# Reading a Charged Surface: An Antibody Fv Against an Ester Cyclase

Some binding sites offer a greasy pocket. This one offers mostly charge. The target is an ester cyclase from Actinomycetota, and the face in question is studded with arginines, with a few acidic residues, a lysine and small nonpolar patches between them. A binder has to pair its charges with the right partners, keep like charges apart, and still find somewhere to bury nonpolar surface.

The binder is an antibody Fv with a heavy chain (HC) and a light chain (LC). All structures and all verdicts on binding here are computed, not measured, so whether any of these designs binds in reality is unknown.

Target sequence: MESENAQQFDITMETFDHPRYEIIPTGDVYDGPEEVAGYYRETRSAFPDQRNEGAVFWHTDEGVVTEFYLLGTMKGAIRGFPPTGRSFRVRMTAYFIFAPKSDGIIIERIYFDLYTFLRQIGLLEAAALTGREFPADGGIPIEEDR

Starting design: VH: QVQLQESGAEVMKPGASVKISCKATGYTSDDSDDEWVKQRPGHGLEWIGEINMEKKKAYYNEKFKGKATFTADTSSNTAYMQLSSLTSEDSAVYYCARYEKEDEYWGQGTTLTVSS VL: DIELTQSPATLSVTPGDSVSLSCRASQSVDEILHWYQQKSHESPRLLIKYVDTRTSGIPSRFSGSGSGTDFTLSINSVETEDFGMYFCQQGYVVPRTFGGGTKLEIK

This is the structural model for those sequences.
Amino acid sequence: MESENAQQFDITMETFDHPRYEIIPTGDVYDGPEEVAGYYRETRSAFPDQRNEGAVFWHTDEGVVTEFYLLGTMKGAIRGFPPTGRSFRVRMTAYFIFAPKSDGIIIERIYFDLYTFLRQIGLLEAAALTGREFPADGGIPIEEDR
Amino acid sequence: QVQLQESGAEVMKPGASVKISCKATGYTSDDSDDEWVKQRPGHGLEWIGEINMEKKKAYYNEKFKGKATFTADTSSNTAYMQLSSLTSEDSAVYYCARYEKEDEYWGQGTTLTVSS
Amino acid sequence: DIELTQSPATLSVTPGDSVSLSCRASQSVDEILHWYQQKSHESPRLLIKYVDTRTSGIPSRFSGSGSGTDFTLSINSVETEDFGMYFCQQGYVVPRTFGGGTKLEIK
Repeated sequence: MESENAQQFDITMETFDHPRYEIIPTGDVYDGPEEVAGYYRETRSAFPDQRNEGAVFWHTDEGVVTEFYLLGTMKGAIRGFPPTGRSFRVRMTAYFIFAPKSDGIIIERIYFDLYTFLRQIGLLEAAALTGREFPADGGIPIEEDR
Repeated sequence: QVQLQESGAEVMKPGASVKISCKATGYTSDDSDDEWVKQRPGHGLEWIGEINMEKKKAYYNEKFKGKATFTADTSSNTAYMQLSSLTSEDSAVYYCARYEKEDEYWGQGTTLTVSS
Repeated sequence: DIELTQSPATLSVTPGDSVSLSCRASQSVDEILHWYQQKSHESPRLLIKYVDTRTSGIPSRFSGSGSGTDFTLSINSVETEDFGMYFCQQGYVVPRTFGGGTKLEIK
């Protein structure tokens, strides 16, 4: 029941007038209904069995923080990587921020362990082979769309 | 609760085909997957593959490609597995399973006997 | 395919004993390892998912541990209803595979 609620919470982002999805580990931002829908289609295609489990919730003055396991299997290509057939299970934190004076905007800010995710789905070696180094200014390694 | 009811036991001749059904009752999500597993005495459990009930997309264990074919009837919430060109090696109990609401549900098993 | 090797093949115990069942994978399956129970003439039942998470209705005497290639199912104070077959299953790499099983039987 709780994992279904977390899943439905994610799906509800598409119904807001101005959704904004921020993926902190990669620095990716999807702003507005078209970009958010595009991200959702891409991830559904690559991970068609994606689901949430074990959700817990905390309320803040600005919104809701939830923590859950995200589960799935890489059954489709994404960003130029062919499907690996490997499954993943990573702990996620999502902060849903509802602006008090701004009707229709909602931000979903996502935190997770990118290293574990890439290792599990079999892409860690590919990421290393791209020659990616951590920038001296603390930037996050980002995979190019492939 | 979700319950899976499989079709009854079958006795078949070599070379024939058989279709095993797996009907789910109770609440299931639209996007659930039906999995199929083979069990022979002394050989343990083998995953045959899965089919998504909504998208009707099937994924097969390579060992069973050409042997097993999955279909789904979303309106009746029933999955099907057809086994073709039966041999004695296909004699087994066949289970369907679904993962729903953080738990996994299994059919009662369908015994297939292929007599020479 | 990832091979899962379960040991021992048979484990004979008296109710009240505590036992550990081993599952070893031929390569890492990360934490995507599950345990099933199958009693005589019954369907398999998912007991523990993702190494250590009991499914609904599974008593706390069942616990799991491990990661990577080595996994353990523990049963504290075996009860008569616990006798049967136990299988591990990896869901990390397609095709999903099962171990050969451990039979837990009364001594």

Residues are numbered sequentially along each chain.

In the starting model, HC Glu50 forms a salt bridge with target Lys75, and HC Tyr59 packs against that same lysine. HC Tyr99 packs on target Arg51 and Glu53. On the light chain, Asp30 and Glu31 pair with target Arg119 and Arg89, Lys49 pairs with target Glu53, and Tyr50 and Tyr92 lie among the arginines.

## CDR-H3 and CDR-L3, at Glu53 and Gly85

The first variant carries HC Glu102 to Asp. Glu102 is an oddity: it sits near target Glu53, a like charge, yet it packs on that residue and its side chain hydrogen-bonds to the backbone of target Gly54. The variant underperforms the starting design in silico. Asp102 remains near Glu53 but loses both the packing and the hydrogen bond, probably because its side chain is shorter. The starting design stays as the incumbent.

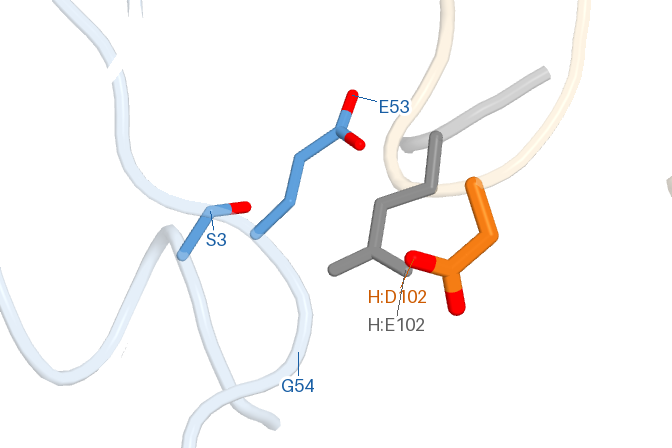
HC Glu102 to Asp, with target Ser3, Glu53 and Gly54; the old side chain is gray, the new one orange and the target blue. Only one of the repeated predictions is pictured each time, with dashes for its possible hydrogen bonds; the discussion ignores those that don't recur across predictions.

Next comes LC Val93 to Trp, in CDR-L3. Val93 makes only marginal contact with target Gly85 and Arg86. The much larger side chain is predicted to be damaging. The model gives no reliable placement for the variant, so the contacts cannot say why; lack of room for the bulk is one possibility.

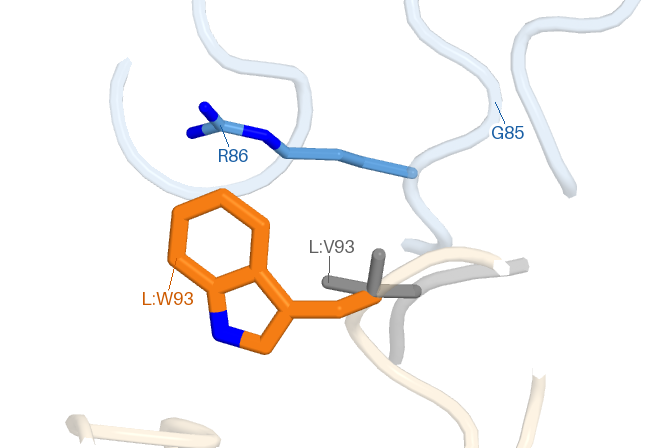
LC Val93 to Trp, beside target Gly85 and Arg86.

## CDR-H2 and its neighbours, beside Pro48 and Lys75

HC Asn52 to Leu changes a CDR-H2 residue with no lasting contact to the target. This variant outperforms the incumbent in silico and replaces it, so Leu52 is carried forward. The leucine now packs on target Pro48, a sensible match of two nonpolar side chains where the polar asparagine found no partner.

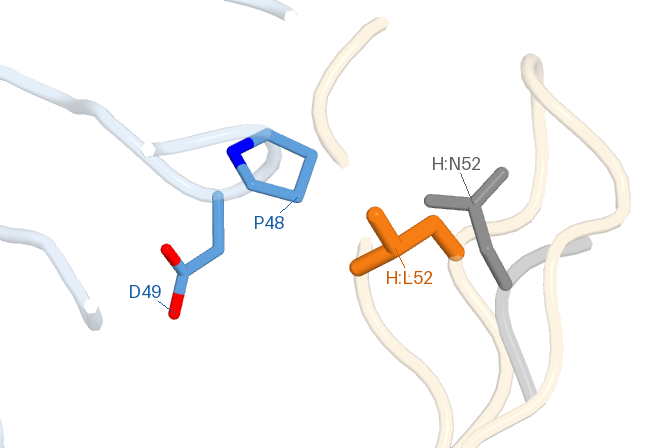
HC Asn52 to Leu, with target Pro48 and Asp49.

HC Asp33 to Ile, in CDR-H1, also starts from a residue without a steady target contact. The mutation is predicted to be tolerated, with no real change in binding, and the incumbent stays. Ile33 only grazes target Asp49 and Arg51. Around it, HC Glu50 comes close to the like-charged Asp49, while HC Glu102 is no longer close to Glu53. Neither shift explains much by itself.

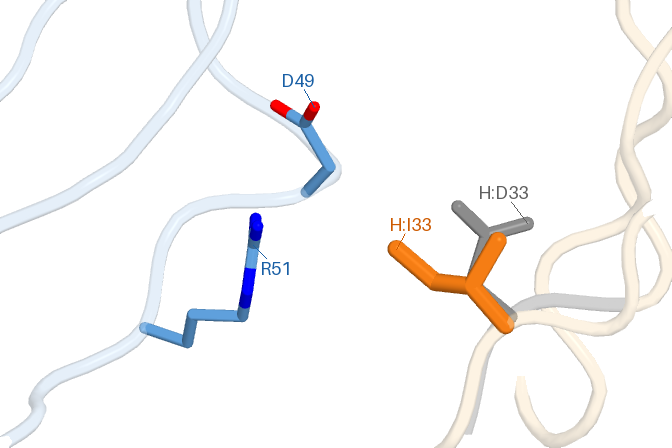
HC Asp33 to Ile, near target Asp49 and Arg51.

The following variant touches two salt bridges at once: HC Glu50 to Asp, where the glutamate pairs with target Lys75, and LC Lys49 to Tyr, where the lysine pairs with target Glu53. It falls far behind the incumbent in silico and is dropped. Neither new residue can be placed with confidence. Tyrosine has no positive charge to offer Glu53, and aspartate keeps its charge on a shorter side chain, but the pair does not reveal which change costs more.

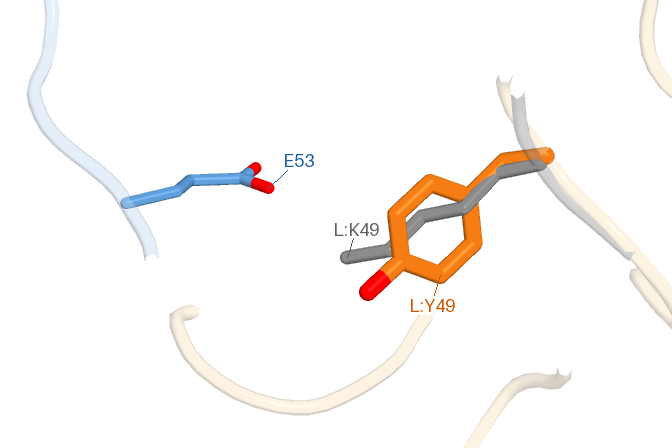
LC Lys49 to Tyr, laid onto the earlier design's pose, with target Glu53.

Another pair follows: HC Lys55 to Ser and LC Thr53 to Glu. Lys55 packs on target Pro48, and Thr53 makes slight contact with target Arg89. Predicted binding stays level, so the incumbent is kept. Ser55 has no steady contact, while the new light-chain glutamate forms a salt bridge with Arg89. Perhaps a gain at one position offsets a loss at the other, though the two were not separated.

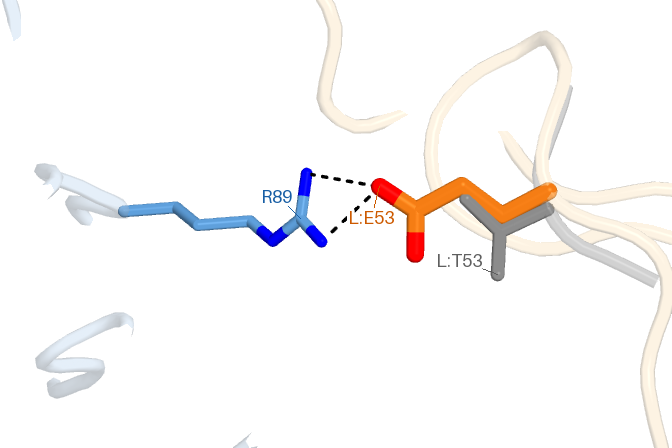
LC Thr53 to Glu, facing target Arg89.

## CDR-L3 and CDR-L1, along the arginines

HC Glu102 to Asp returns, now on the Leu52 background and joined by LC Arg96 to Trp. Glu102 has the same contacts as before; Arg96 has none that last. Together the mutations are predicted to be advantageous, and both enter the new incumbent. Asp102 again gives up its packing and its hydrogen bond to Gly54, while Trp96 packs on target Thr73. Since the aspartate was unfavorable alone in the starting design, the tryptophan is the likelier source of the gain, but it was never tested alone.

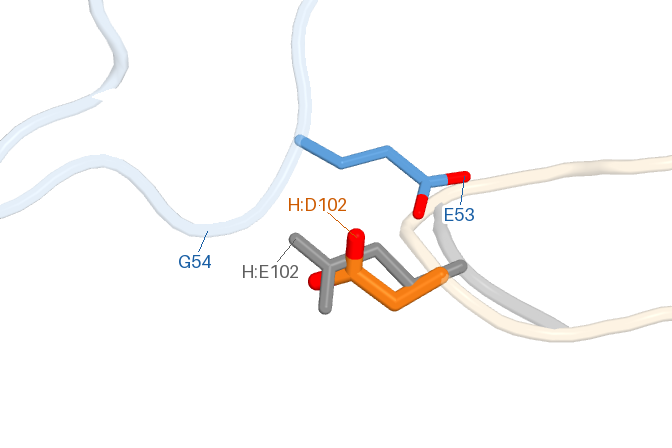
HC Glu102 to Asp on the newer background, with target Glu53 and Gly54.

LC Asp30 to Phe tests a charged contact in CDR-L1. Asp30 forms a salt bridge with target Arg119 and hydrogen-bonds to target Gln120. The variant underperforms the incumbent in silico. Phe30 does pack on both residues, and nearby LC Ile32 and Tyr50 gain contacts with Arg89 and Arg51. These apparently do not make up for a lost negative charge opposite an arginine.

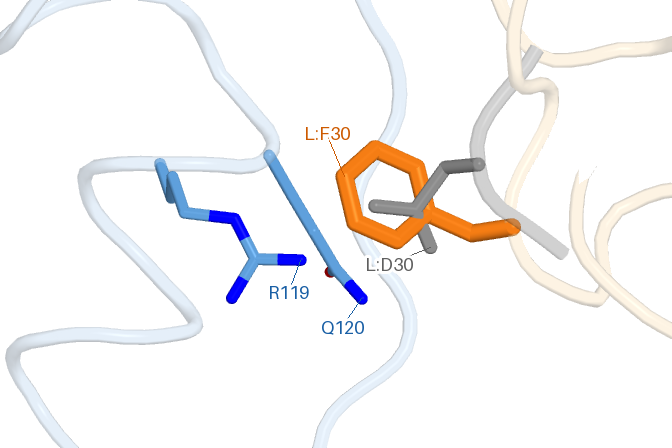
LC Asp30 to Phe, with target Arg119 and Gln120.

LC Tyr92 to Arg swaps an aromatic residue for a charged one. Tyr92 packs on target Arg86 and Gln120, shares a backbone-to-backbone hydrogen bond with Ser87, and reaches the backbone of Gln120 with its side chain. The mutation is predicted to be severely damaging. Arg92 keeps hydrogen bonds to Ser87 and Gln120, but lies close to Arg86 and Arg119, and LC Ile32 loses its packing on Ser87 and Phe88. Repulsion between positive charges is the likely reason.

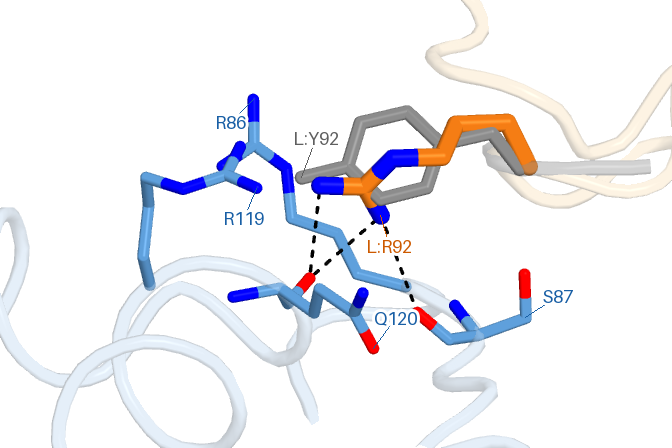
LC Tyr92 to Arg, among target Arg86, Ser87, Arg119 and Gln120.

Now HC Tyr59 to His is paired with LC Asp30 to Ser. Tyr59 packs on target Lys75, and Asp30 holds its salt bridge to Arg119. Predicted binding drops sharply, and the incumbent stands. With no dependable pose for either new residue, the contacts cannot divide the blame. Serine, like phenylalanine before it, cannot supply the negative charge.

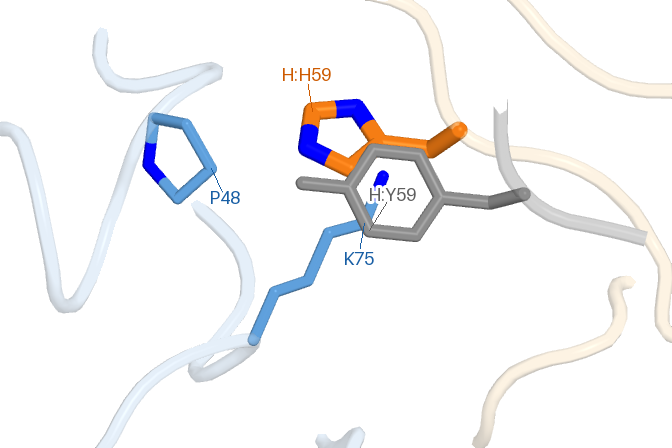
HC Tyr59 to His, near target Pro48 and Lys75.

## CDR-L2 and the strand, from Leu71 to Gly85

HC Asp102 to Tyr comes with LC Tyr50 to Gln. Asp102 sits near the like-charged Glu53; Tyr50, in CDR-L2, packs on target Leu71 and Arg89. This variant is far weaker than the incumbent in silico. Tyr102 now packs on Glu53, but Gln50 keeps only Arg89, and LC Tyr92 loses its packing on Arg86. A plausible cost is the aromatic surface lost against Leu71, though the mutations came together.

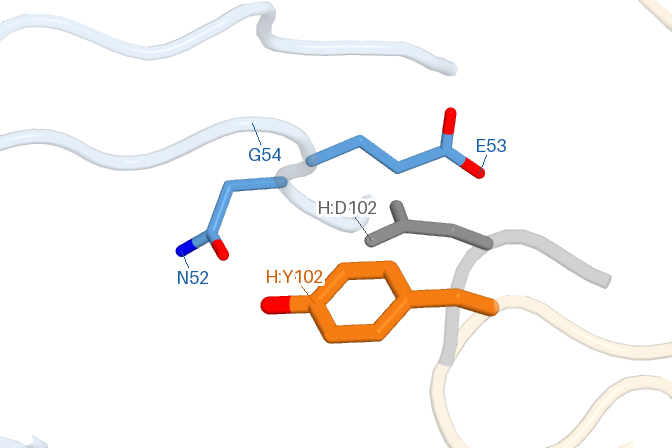
HC Asp102 to Tyr, with target Asn52, Glu53 and Gly54.

Two light-chain mutations come next, Ile32 to Lys and Val94 to Leu. Ile32 packs on target Ser87 and Phe88; Val94 packs on target Gly85 and shares a backbone-to-backbone hydrogen bond with it. The variant outperforms the incumbent in silico, and both mutations are carried forward. Lys32 still packs on Phe88 and adds a hydrogen bond to Gln120. Leu94 keeps its Gly85 contacts and extends to Thr73 and Lys75, as a larger nonpolar side chain can. The credit is shared for now.

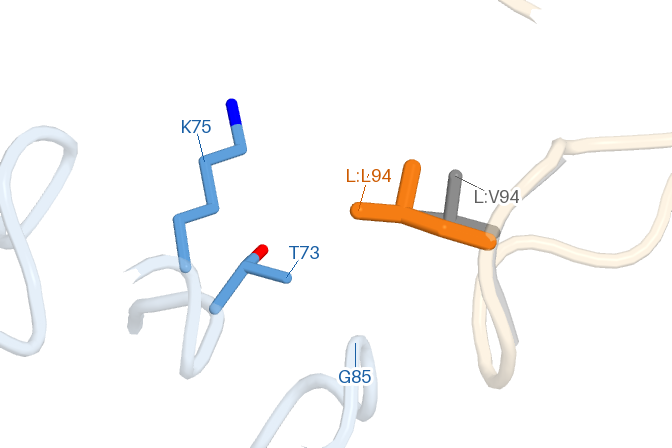
LC Val94 to Leu, with target Thr73, Lys75 and Gly85.

## Both chains, from Asp49 to Phe88

HC Asp33 to Ile is tried again, this time with HC Lys101 to Gln. Neither original residue has a steady target contact. The pair is predicted to be tolerated, leaving the incumbent in place. Ile33 packs on target Asp49, and Gln101 still finds no lasting partner. An isoleucine gains little, it seems, from an acidic neighbour.

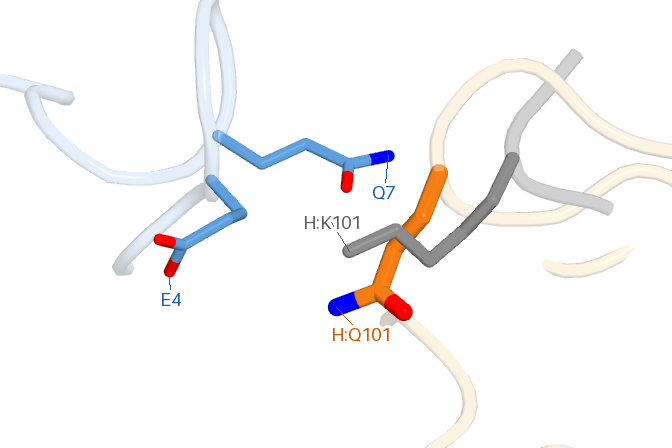
HC Lys101 to Gln, with target Glu4 and Gln7.

HC Lys55 to Ser is combined with HC Asp102 to Glu. In the incumbent, the Lys55 side chain hydrogen-bonds to the backbone of Pro48, and Asp102 merely sits near Glu53. Predicted binding is again about equal, so neither mutation is kept. Ser55 has no steady contact. Glu102 regains its packing on Glu53 and its hydrogen bond to Gly54, but LC Tyr92 loses its contacts with Gln120. Those changes may cancel.

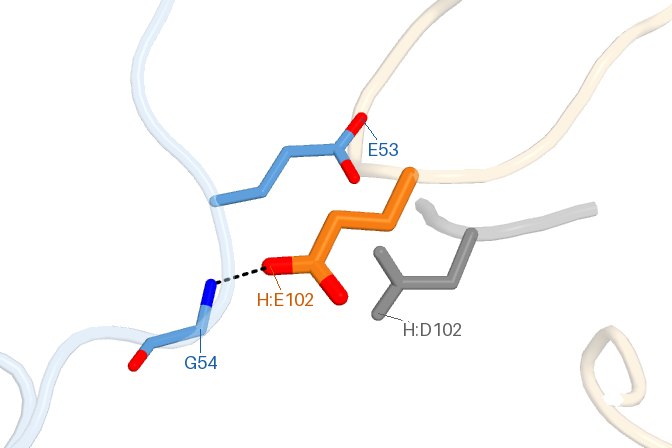
HC Asp102 to Glu, with target Glu53 and Gly54.

HC Glu50 to Gln and LC Tyr50 to Lys alter the Lys75 salt bridge and the packing on Leu71 and Arg89. The result is predicted to be highly damaging, and no trustworthy pose emerges. Glutamine lacks the charge that pairs with Lys75, and lysine brings positive charge towards arginines; either could contribute.

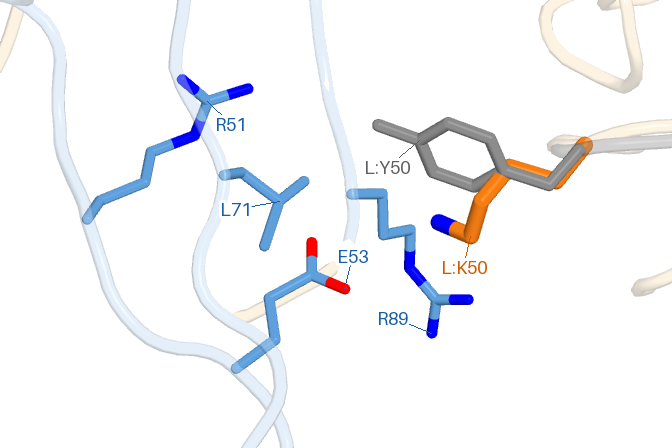
LC Tyr50 to Lys, with target Arg51, Glu53, Leu71 and Arg89.

HC Tyr99 to Ile is joined by LC Lys32 to Ile, which restores the original residue there. Tyr99 packs on and hydrogen-bonds to Glu53; Lys32 packs on Phe88 and hydrogen-bonds to Gln120. The variant matches the incumbent in silico without displacing it. Ile99 only brushes Arg51, while Ile32 packs on Ser87 and Phe88 once more. Phe88 evidently accepts either a lysine or an isoleucine at position 32.

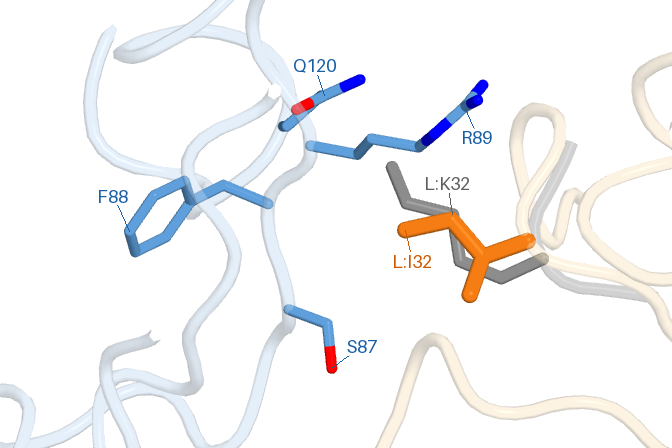
LC Lys32 to Ile, with target Ser87, Phe88, Arg89 and Gln120.

The last variant combines LC Tyr50 to Glu with LC Leu94 to Trp. Tyr50 packs on Leu71 and Arg89, and Leu94 on Thr73, Lys75 and Gly85. It underperforms the incumbent by a wide margin in silico. Neither new side chain has a reliable pose, so the contacts leave the cause open. Even a negative charge near Arg89 does not rescue the pair.

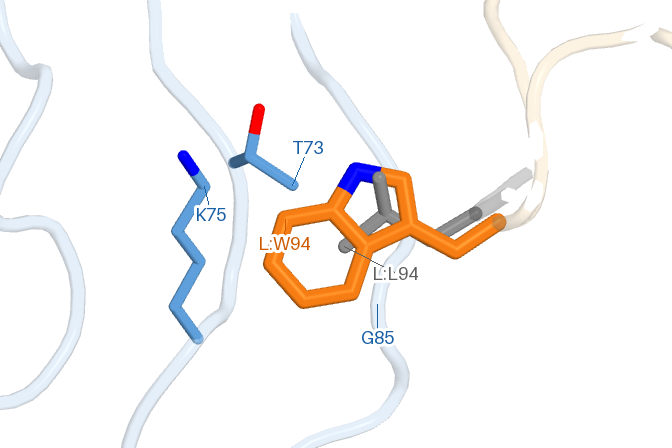
LC Leu94 to Trp, with target Thr73, Lys75 and Gly85.

The overall best is therefore the incumbent that emerged with LC Lys32 and Leu94. It also carries HC Leu52, HC Asp102 and LC Trp96, and is predicted to bind far better than the starting design.

Final design: VH: QVQLQESGAEVMKPGASVKISCKATGYTSDDSDDEWVKQRPGHGLEWIGEILMEKKKAYYNEKFKGKATFTADTSSNTAYMQLSSLTSEDSAVYYCARYEKDDEYWGQGTTLTVSS VL: DIELTQSPATLSVTPGDSVSLSCRASQSVDEKLHWYQQKSHESPRLLIKYVDTRTSGIPSRFSGSGSGTDFTLSINSVETEDFGMYFCQQGYVLPWTFGGGTKLEIK

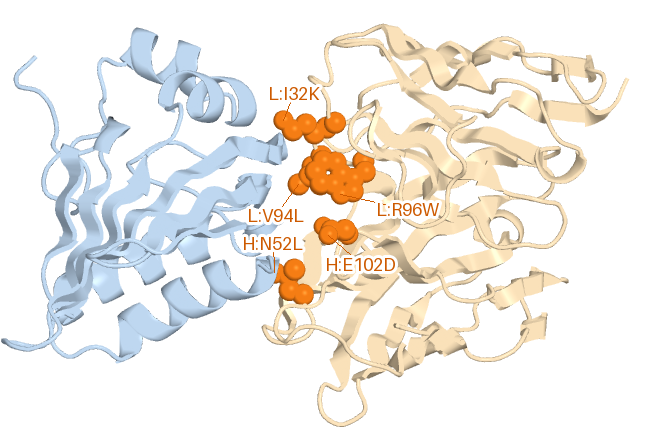
The whole final complex, with the target pale blue, the binder pale orange and the side chains that differ from the start as orange spheres.

## What this target wants from a binder

The predictions favor matched charges first. On the light chain, an acid at position 30 suits Arg119: both replacements without a charge fare worse, one of them on its own. HC Glu50 opposite Lys75 and LC Lys49 opposite Glu53 also look worth keeping, though they were changed only in pairs.

Aromatic side chains suit the arginine-rich face. Replacing LC Tyr92 with arginine is strongly unfavorable by itself, so added positive charge is best avoided there. LC Tyr50 resists glutamine, lysine and glutamate, always in company with another mutation. HC Tyr59 probably belongs in this group, on thinner evidence.

Nonpolar surface pays in specific places. HC Leu52 against Pro48 is the clearest case, since it was tested alone. LC Trp96 on Thr73 and LC Leu94 along Thr73, Lys75 and Gly85 arrive in favorable pairs. Bulk is no general remedy: tryptophan at LC position 93 is unfavorable, and at 94 it appears only in a poor pair.

Other positions are more forgiving. HC position 33 accepts isoleucine, LC position 32 seems to accept lysine or isoleucine, and HC positions 55 and 99 tolerate change in the pairs tried. At HC position 102, the choice between aspartate and glutamate depends on the surrounding design. The predictions favor leaving the charge pairs and tyrosines in place, and seeking gains where a nonpolar side chain can meet Pro48 or Thr73.